The target is a PilZ domain-containing protein.

Target sequence: MPTMQDAYDERRRAPRSEIQDTLFIKSIRSSQVTSVGSDFKTCNTINASAYGMQVILDFEVLIDSEIALWITQEENEERVLVDGTVRWTSKAGTDKYLVGIELHEDSCEPIKHWINQNQSE

Starting binder sequence: MSEKERLIMRIMALGREDALVIVDVLREMGITLPKNKHTEENLEGMSVRRLRRILRGMEREMAQ

In silico complex, binder last:
Amino acid sequence: MPTMQDAYDERRRAPRSEIQDTLFIKSIRSSQVTSVGSDFKTCNTINASAYGMQVILDFEVLIDSEIALWITQEENEERVLVDGTVRWTSKAGTDKYLVGIELHEDSCEPIKHWINQNQSE
Amino acid sequence: MSEKERLIMRIMALGREDALVIVDVLREMGITLPKNKHTEENLEGMSVRRLRRILRGMEREMAQ
Repeated sequence: MPTMQDAYDERRRAPRSEIQDTLFIKSIRSSQVTSVGSDFKTCNTINASAYGMQVILDFEVLIDSEIALWITQEENEERVLVDGTVRWTSKAGTDKYLVGIELHEDSCEPIKHWINQNQSE
Repeated sequence: MSEKERLIMRIMALGREDALVIVDVLREMGITLPKNKHTEENLEGMSVRRLRRILRGMEREMAQ
């Protein structure tokens, strides 16, 4: 019952929300590592949907890398882990890389809550 | 600017708008991108015909 009758179409055309936030990166795992930071790493989000996220990194990452990010749910102030797979990358400037992430299905619910909290409300 | 460059710029712009659109199109076409290059570099290695197919597919997915 909580799923609207358009839920199937919504997943296919999931709305893209412009969200500009800074998330802490828990881990990045790949068969090859192109850059490694000595300090904690963050990413800056550009937009997100329940199934995908666009972020900016200040280091290189390989396609097919697994990335885990911390999001904060303001209502319970709890950090929740979400993960995805890097599916495309692009240079976005000096030491800036635009990265497209396909979110894993288990992350869809926490990402939806995070998106709702970050939109104009 | 060349047609190829314009196609690549448009493809990347659409991917920036929706992280899943290029994944779905490449998966449908059976194309796997090399891991050791950025997506723009991978696209530059493709023919104009293939780039047109990718862009058309992306526009179709986003129109649905």

All structures and outcomes described here were predicted computationally, and none was tested by experiment.

## Variant 1: Val23 to Thr

Binder Val23, in helix 2, rested against target Arg87. The complex with Thr in its place was predicted to be tighter than the starting one, and this variant became the parent sequence.

Thr23 kept the Arg87 contact. Elsewhere, binder Glu61 gained a contact with target Arg12, while binder Met12 and His38 lost their packing against target Trp88 and Glu60, respectively. Threonine has nearly valine's shape, and its hydroxyl may better suit a charged neighbor.

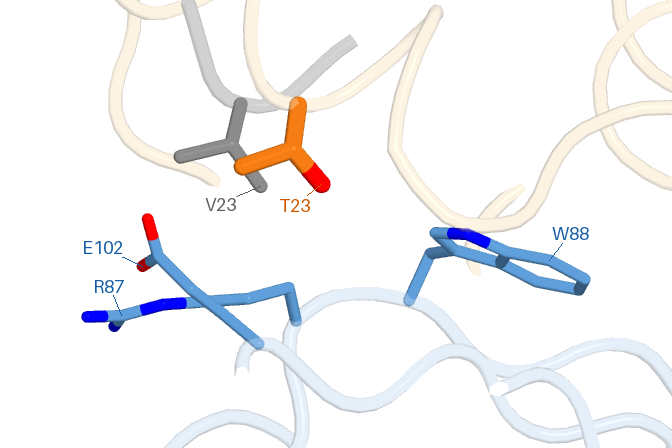
Val23 to Thr near target Arg87, Trp88 and Glu102, with the old side chain gray, the new one orange and target residues blue. Only one of the repeated predictions is pictured each time, with dashes for its possible hydrogen bonds; the text counts only contacts that most of the models share.

## Variant 2: Arg16 to Asn

Binder Arg16, in helix 1, lay against target Leu98 and hydrogen-bonded through its backbone to target Gln54. Asn made for a much worse predicted binder. No reliable binding pose emerged, perhaps because asparagine is too short to cover Leu98.

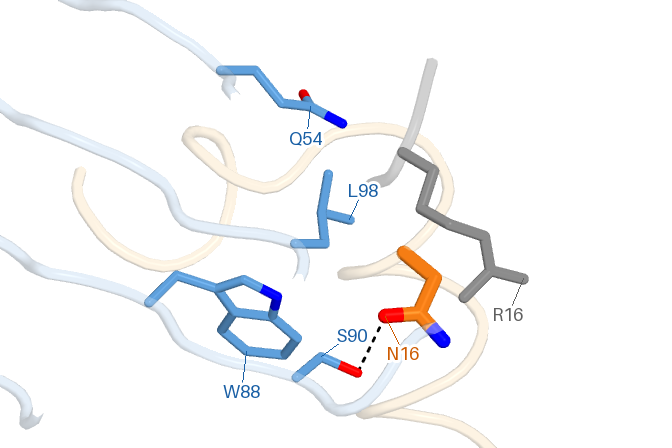
Arg16 to Asn, with target Gln54, Trp88 and Leu98.

## Variant 3: Gly15 to Trp, Ala19 to His, Glu40 to Asp

Binder Gly15, in helix 1, made a backbone hydrogen bond to target Gln54. Ala19, in the following loop, touched target Gly52, Met53 and Gln54, with a backbone bond to Trp88. Binder Glu40, in helix 3, hydrogen-bonded to target Ser90.

With all three replaced, modelled binding dropped sharply, and the binder could not be placed with confidence. Two bulky rings probably crowded a close backbone approach, though no single replacement can be blamed.

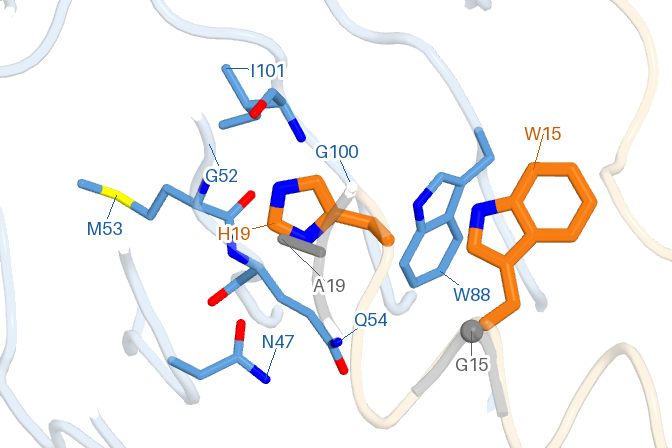
Ala19 to His and Gly15 to Trp, laid onto the parent pose near target Gly52, Met53, Gln54 and Trp88.

## Variant 4: Leu20 to Trp

Binder Leu20, in helix 2, nestled against target Tyr51, Gly52 and Glu102. In the Trp variant, predicted recognition of the target was far poorer than in the parent sequence. There was no dependable pose, suggesting that the indole was too large for this site.

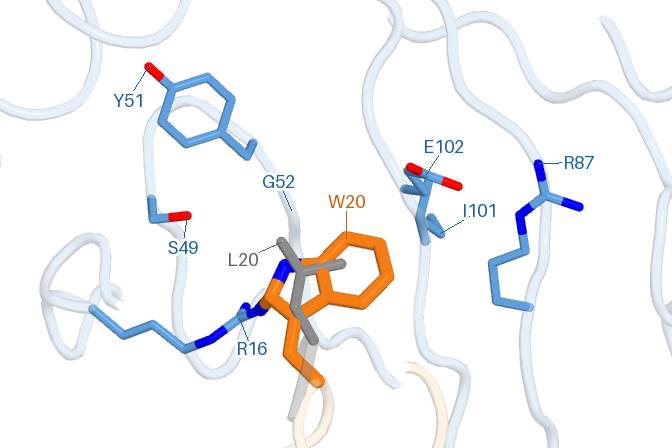
Leu20 to Trp, with target Tyr51, Gly52 and Glu102.

## Variant 5: Arg16 to Ser

Serine replaced the binder's helix 1 arginine, which touched target Leu98 and Gln54. With Ser16, the modelled association seemed to deteriorate greatly. The binder's position became uncertain, plausibly because serine lacks the long aliphatic stretch that arginine can lay against a leucine.

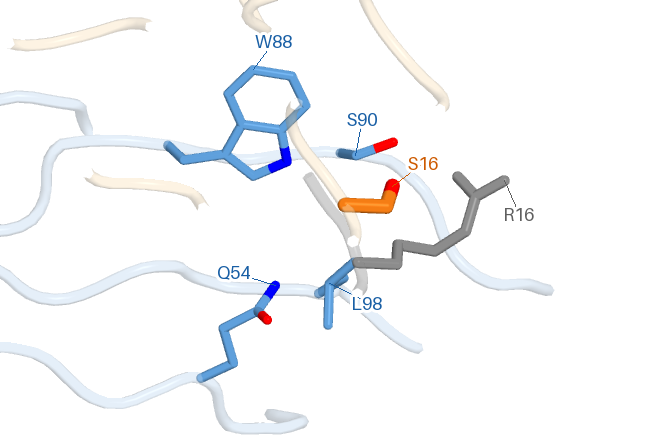
Arg16 to Ser, with target Gln54, Trp88 and Leu98.

## Variant 6: Glu17 to Arg, Leu33 to His, Lys35 to Tyr

Binder Glu17, in helix 1, only grazed target Asn47 and Gln54. Binder loop residues Leu33 and Lys35 both leaned on target Ile63, and Lys35 also bonded to its backbone and touched target Asp64.

The complex bearing these three replacements was predicted to be far looser than the parent's, with no convincing pose. Disturbed packing around Ile63 is one possible cause, and the charge reversal at position 17 another.

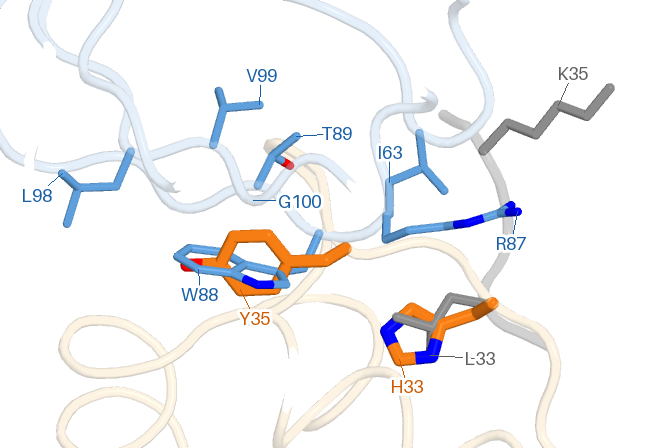
Lys35 to Tyr and Leu33 to His, laid onto the parent pose near target Ile63, Arg87 and Trp88.

## Variant 7: Arg16 to Thr

Binder Arg16, beside target Leu98 and Gln54, was exchanged for threonine. The prediction was a far worse binder, again without a trustworthy pose. Threonine's methyl group apparently could not make up for arginine's reach or charge, and its branching may also have strained helix 1.

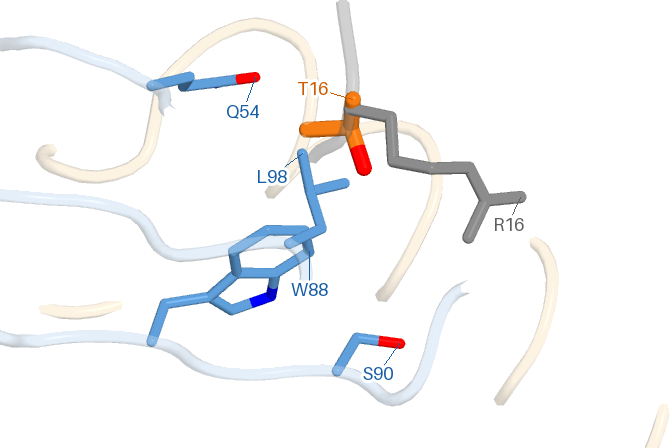
Arg16 to Thr, with target Gln54, Trp88 and Leu98.

## Variant 8: Arg16 to Leu, Ala19 to Ser, Lys35 to Met

Binder Arg16 had contacted target Gln54 and Leu98, binder Ala19 target Gly52 through Gln54 and Trp88, and binder Lys35 target Ile63 and Asp64. When the three replacements were tried together, computed binding fell steeply.

No clear docking arrangement remained. The variant removed two positive charges and put a hydroxyl into a snug site, and these effects could not be separated.

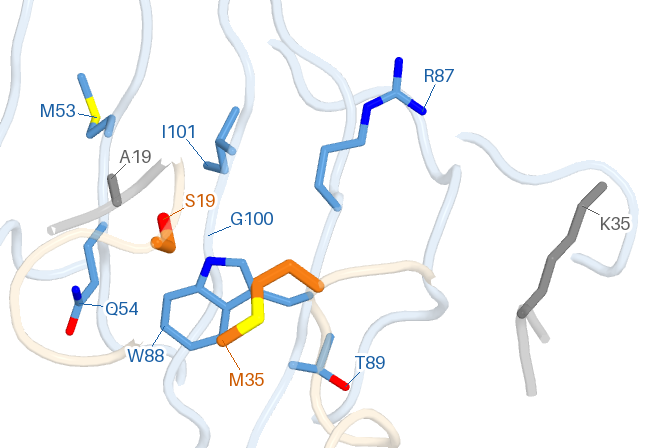
Ala19 to Ser and Lys35 to Met, laid onto the parent pose near target Met53, Gln54 and Trp88.

## Variant 9: Arg27 to Glu, Glu28 to Gln, Leu33 to Glu

Binder Arg27, in helix 2, formed a salt bridge with target Glu102 while lying near the like charges of target Arg11 and Arg87. Its neighbor Glu28 had no consistent target contact, and binder Leu33 touched target Ile63.

Predicted recognition was much poorer than in the parent sequence, and the pose was unresolved. Glu27 might have repelled Glu102, and Glu33 would make a poor partner for nonpolar Ile63.

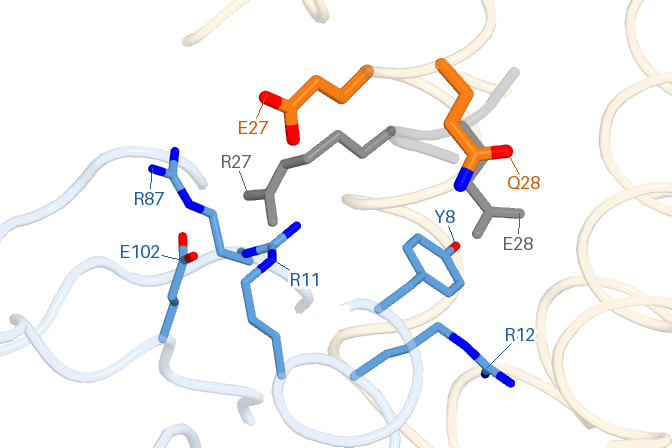
Arg27 to Glu and Glu28 to Gln, with target Arg11, Arg87 and Glu102.

## Variant 10: Lys35 to Met

Binder Lys35, the loop residue against target Ile63 and Asp64, was replaced on its own. With Met, the modelled association seemed to weaken.

Met35 kept both contacts and the backbone bond to Ile63, and even reached target Leu62, while binder Ala19 lost touch with target Gly52. Lysine's positive charge near Asp64 may have been worth more than the added packing.

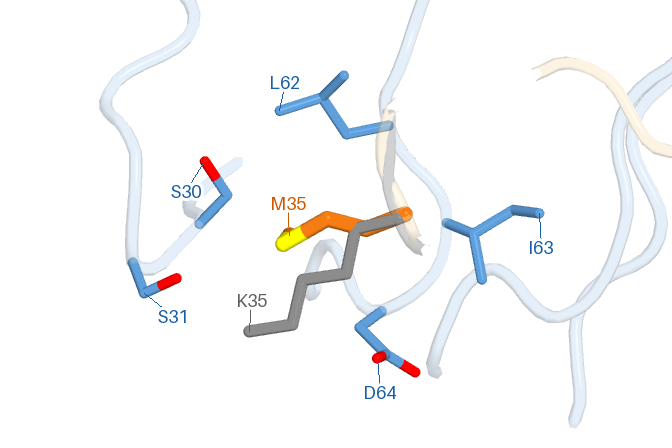
Lys35 to Met, with target Leu62, Ile63 and Asp64.

## Variant 11: Thr39 to Leu

Binder Thr39, in helix 3, sat against target Trp88 and hydrogen-bonded to the backbone of target Thr89 through both its backbone and its hydroxyl. The complex bearing Leu was predicted to be far tighter, and this became the parent sequence.

Leu39 gave up the hydroxyl bond but kept the backbone pairing and the Trp88 contact, and binder His38 gained a contact with target Lys91. A larger nonpolar side chain probably covered the indole better.

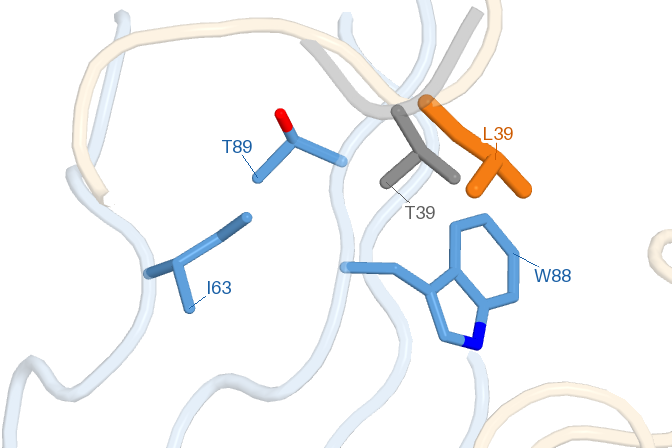
Thr39 to Leu, with target Ile63, Trp88 and Thr89.

## Variant 12: Gly15 to Pro, Ala19 to Val, Pro34 to Glu

Binder Gly15 bonded to target Gln54, binder Ala19 met target Gly52 through Gln54 and Trp88, and binder loop residue Pro34 just brushed target Ile63. The three replacements gave a better predicted binder, and all were carried into the parent sequence.

Pro15 traded the Gln54 bond for packing against Trp88. Val19 kept alanine's contacts and added packing against target Trp88 and Gly100. Glu34 stayed peripheral, and binder His38 lost its contact with target Lys91. Compact nonpolar additions around Trp88 could explain the gain, although none was tested alone.

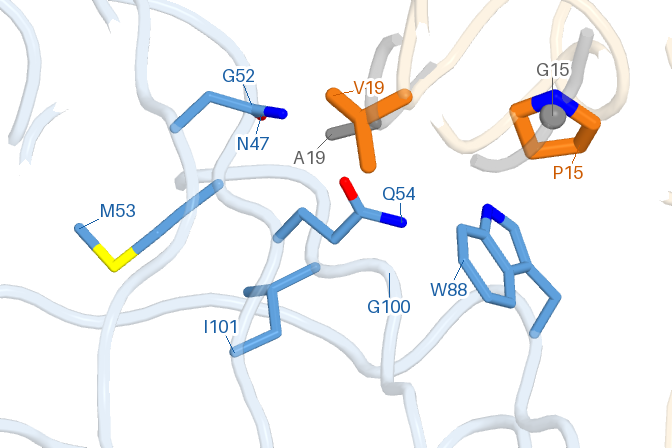
Ala19 to Val and Gly15 to Pro, with target Gln54, Trp88 and Gly100.

## Variant 13: Leu39 to Ile

Binder Leu39 lay on target Trp88 and paired with the backbone of target Thr89. When its isomer was tried, computed binding dropped greatly.

Ile39 retained both interactions, though binder Glu40 lost a hydrogen bond to the backbone of target Lys91. The contacts hardly explain so large a loss. Isoleucine, like threonine, branches at the beta carbon, which may fit poorly here.

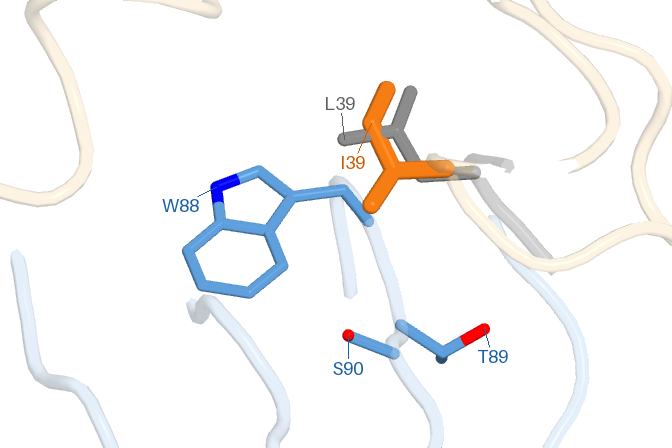
Leu39 to Ile, with target Trp88, Thr89 and Ser90.

## Variant 14: Leu39 to Asp

The same binder leucine, against target Trp88 and Thr89, became aspartate. Predicted recognition was far poorer than in the parent sequence, and no credible pose was found. Burying a short carboxylate against the indole would probably be costly.

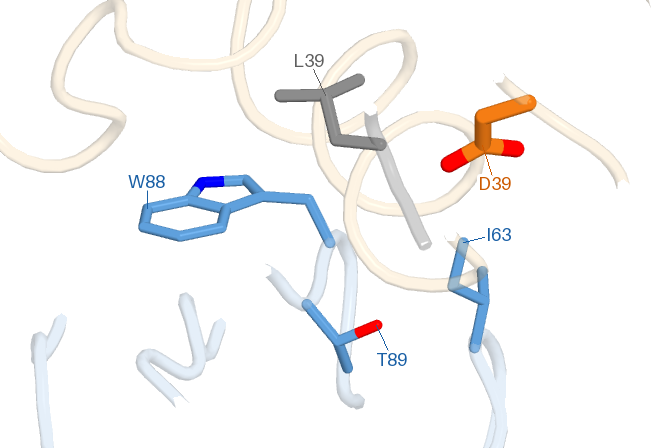
Leu39 to Asp, laid onto the parent pose near target Ile63, Trp88 and Thr89.

## Variant 15: Asn36 to Trp

Binder Asn36, in a loop, made only glancing contact with target Leu62. With Trp, the modelled association seemed to deteriorate severely, leaving no well-defined pose. So slight a contact does not account for this, but asparagine may have supported a loop shape that tryptophan could not.

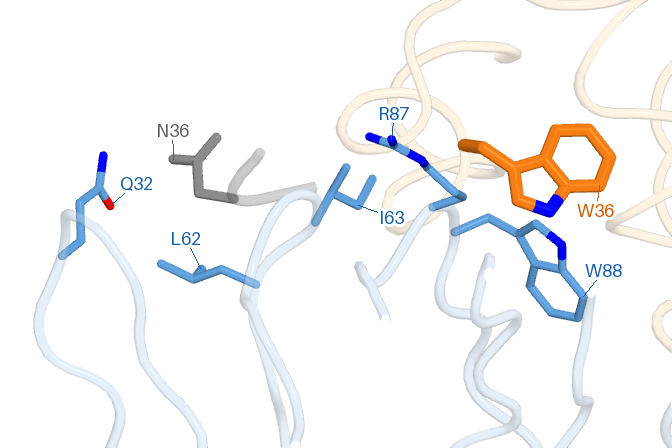
Asn36 to Trp, laid onto the parent pose near target Leu62 and Ile63.

## Variant 16: Leu20 to Arg

Binder Leu20 still sat against target Tyr51, Gly52 and Glu102. The complex bearing Arg was predicted to be much looser than the parent's.

Arg20 kept the Tyr51 contact and formed a salt bridge with Glu102, but lost the packing against Gly52 and Glu102. Binder Arg16, Val19 and His38 gained contacts with target Gln54, Ile101 and Lys91, respectively. Leucine's close nonpolar fit apparently mattered more than all these additions.

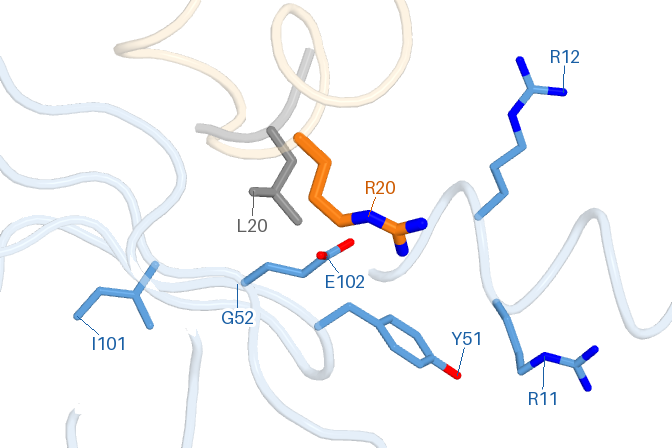
Leu20 to Arg, with target Tyr51, Gly52 and Glu102.

## Variant 17: Asp18 to Ser

Binder Asp18, in the loop after helix 1, lay against the target's Arg16 in a salt bridge. Serine gave a much worse predicted binder.

Ser18 only skimmed target Arg16 and Gln54, and binder Pro15 came away from target Trp88. The salt bridge probably helped hold this turn against the target.

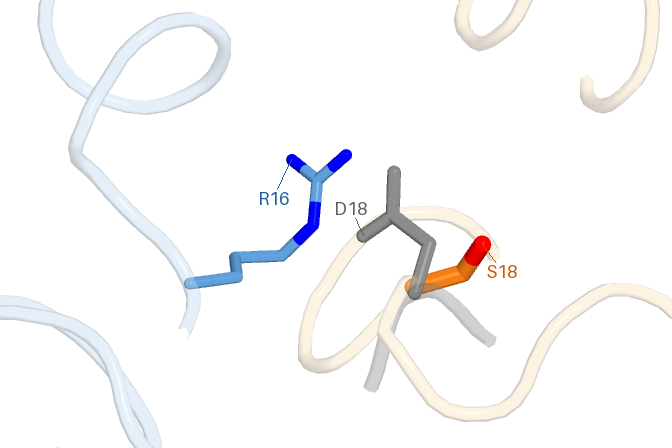
Asp18 to Ser, with target Arg16.

## What this target wants from a binder

The best design was variant 12, which was predicted to bind far better than the start, with a confidently modelled interface. It carried Gly15 to Pro, Ala19 to Val, Val23 to Thr, Pro34 to Glu and Thr39 to Leu.

Final binder sequence: MSEKERLIMRIMALPREDVLVITDVLREMGITLEKNKHLEENLEGMSVRRLRRILRGMEREMAQ

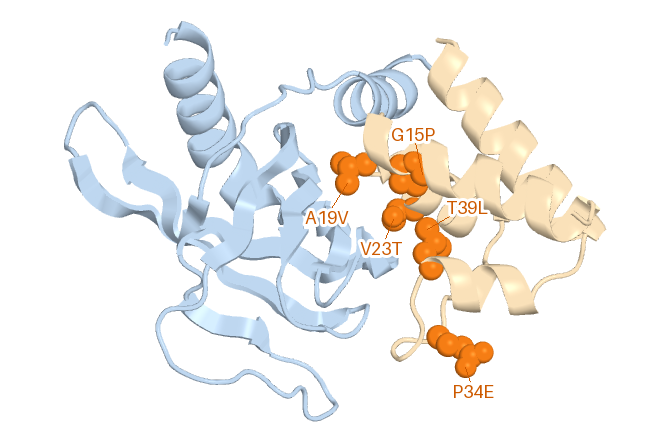
The final complex, with the target pale blue, the binder pale orange and side chains that differ from the start as orange spheres.

The predictions favored nonpolar packing around target Trp88, supplied by binder Pro15, Val19, Ile22 and Leu39. Backbone hydrogen bonds tied binder positions 19, 35 and 39 to target Trp88, Ile63 and Thr89, respectively. Shape mattered as well as hydrophobicity: in the binder, leucine far outperformed Thr, Ile and Asp at 39, and Trp and Arg at 20. Pro15 and Val19 were favored only as a group with Glu34.

Around that core, the predictions favored polar and charged binder residues: Asp18 facing target Arg16, Thr23 against target Arg87, and Lys35 beside target Asp64. The final model also paired binder Arg27 with target Glu102 and binder Glu61 with target Arg12. Binder Leu33 covered target Ile63, and binder His38 and Glu40 bonded along target Thr89 to Lys91, though none of these five was tested singly.

The predictions argued against short polar replacements for binder Arg16 and against tryptophan at 36, even though neither position was a main contact in the final model. Nor did they reward extra contacts that came at the cost of a close fit or a well-placed charge.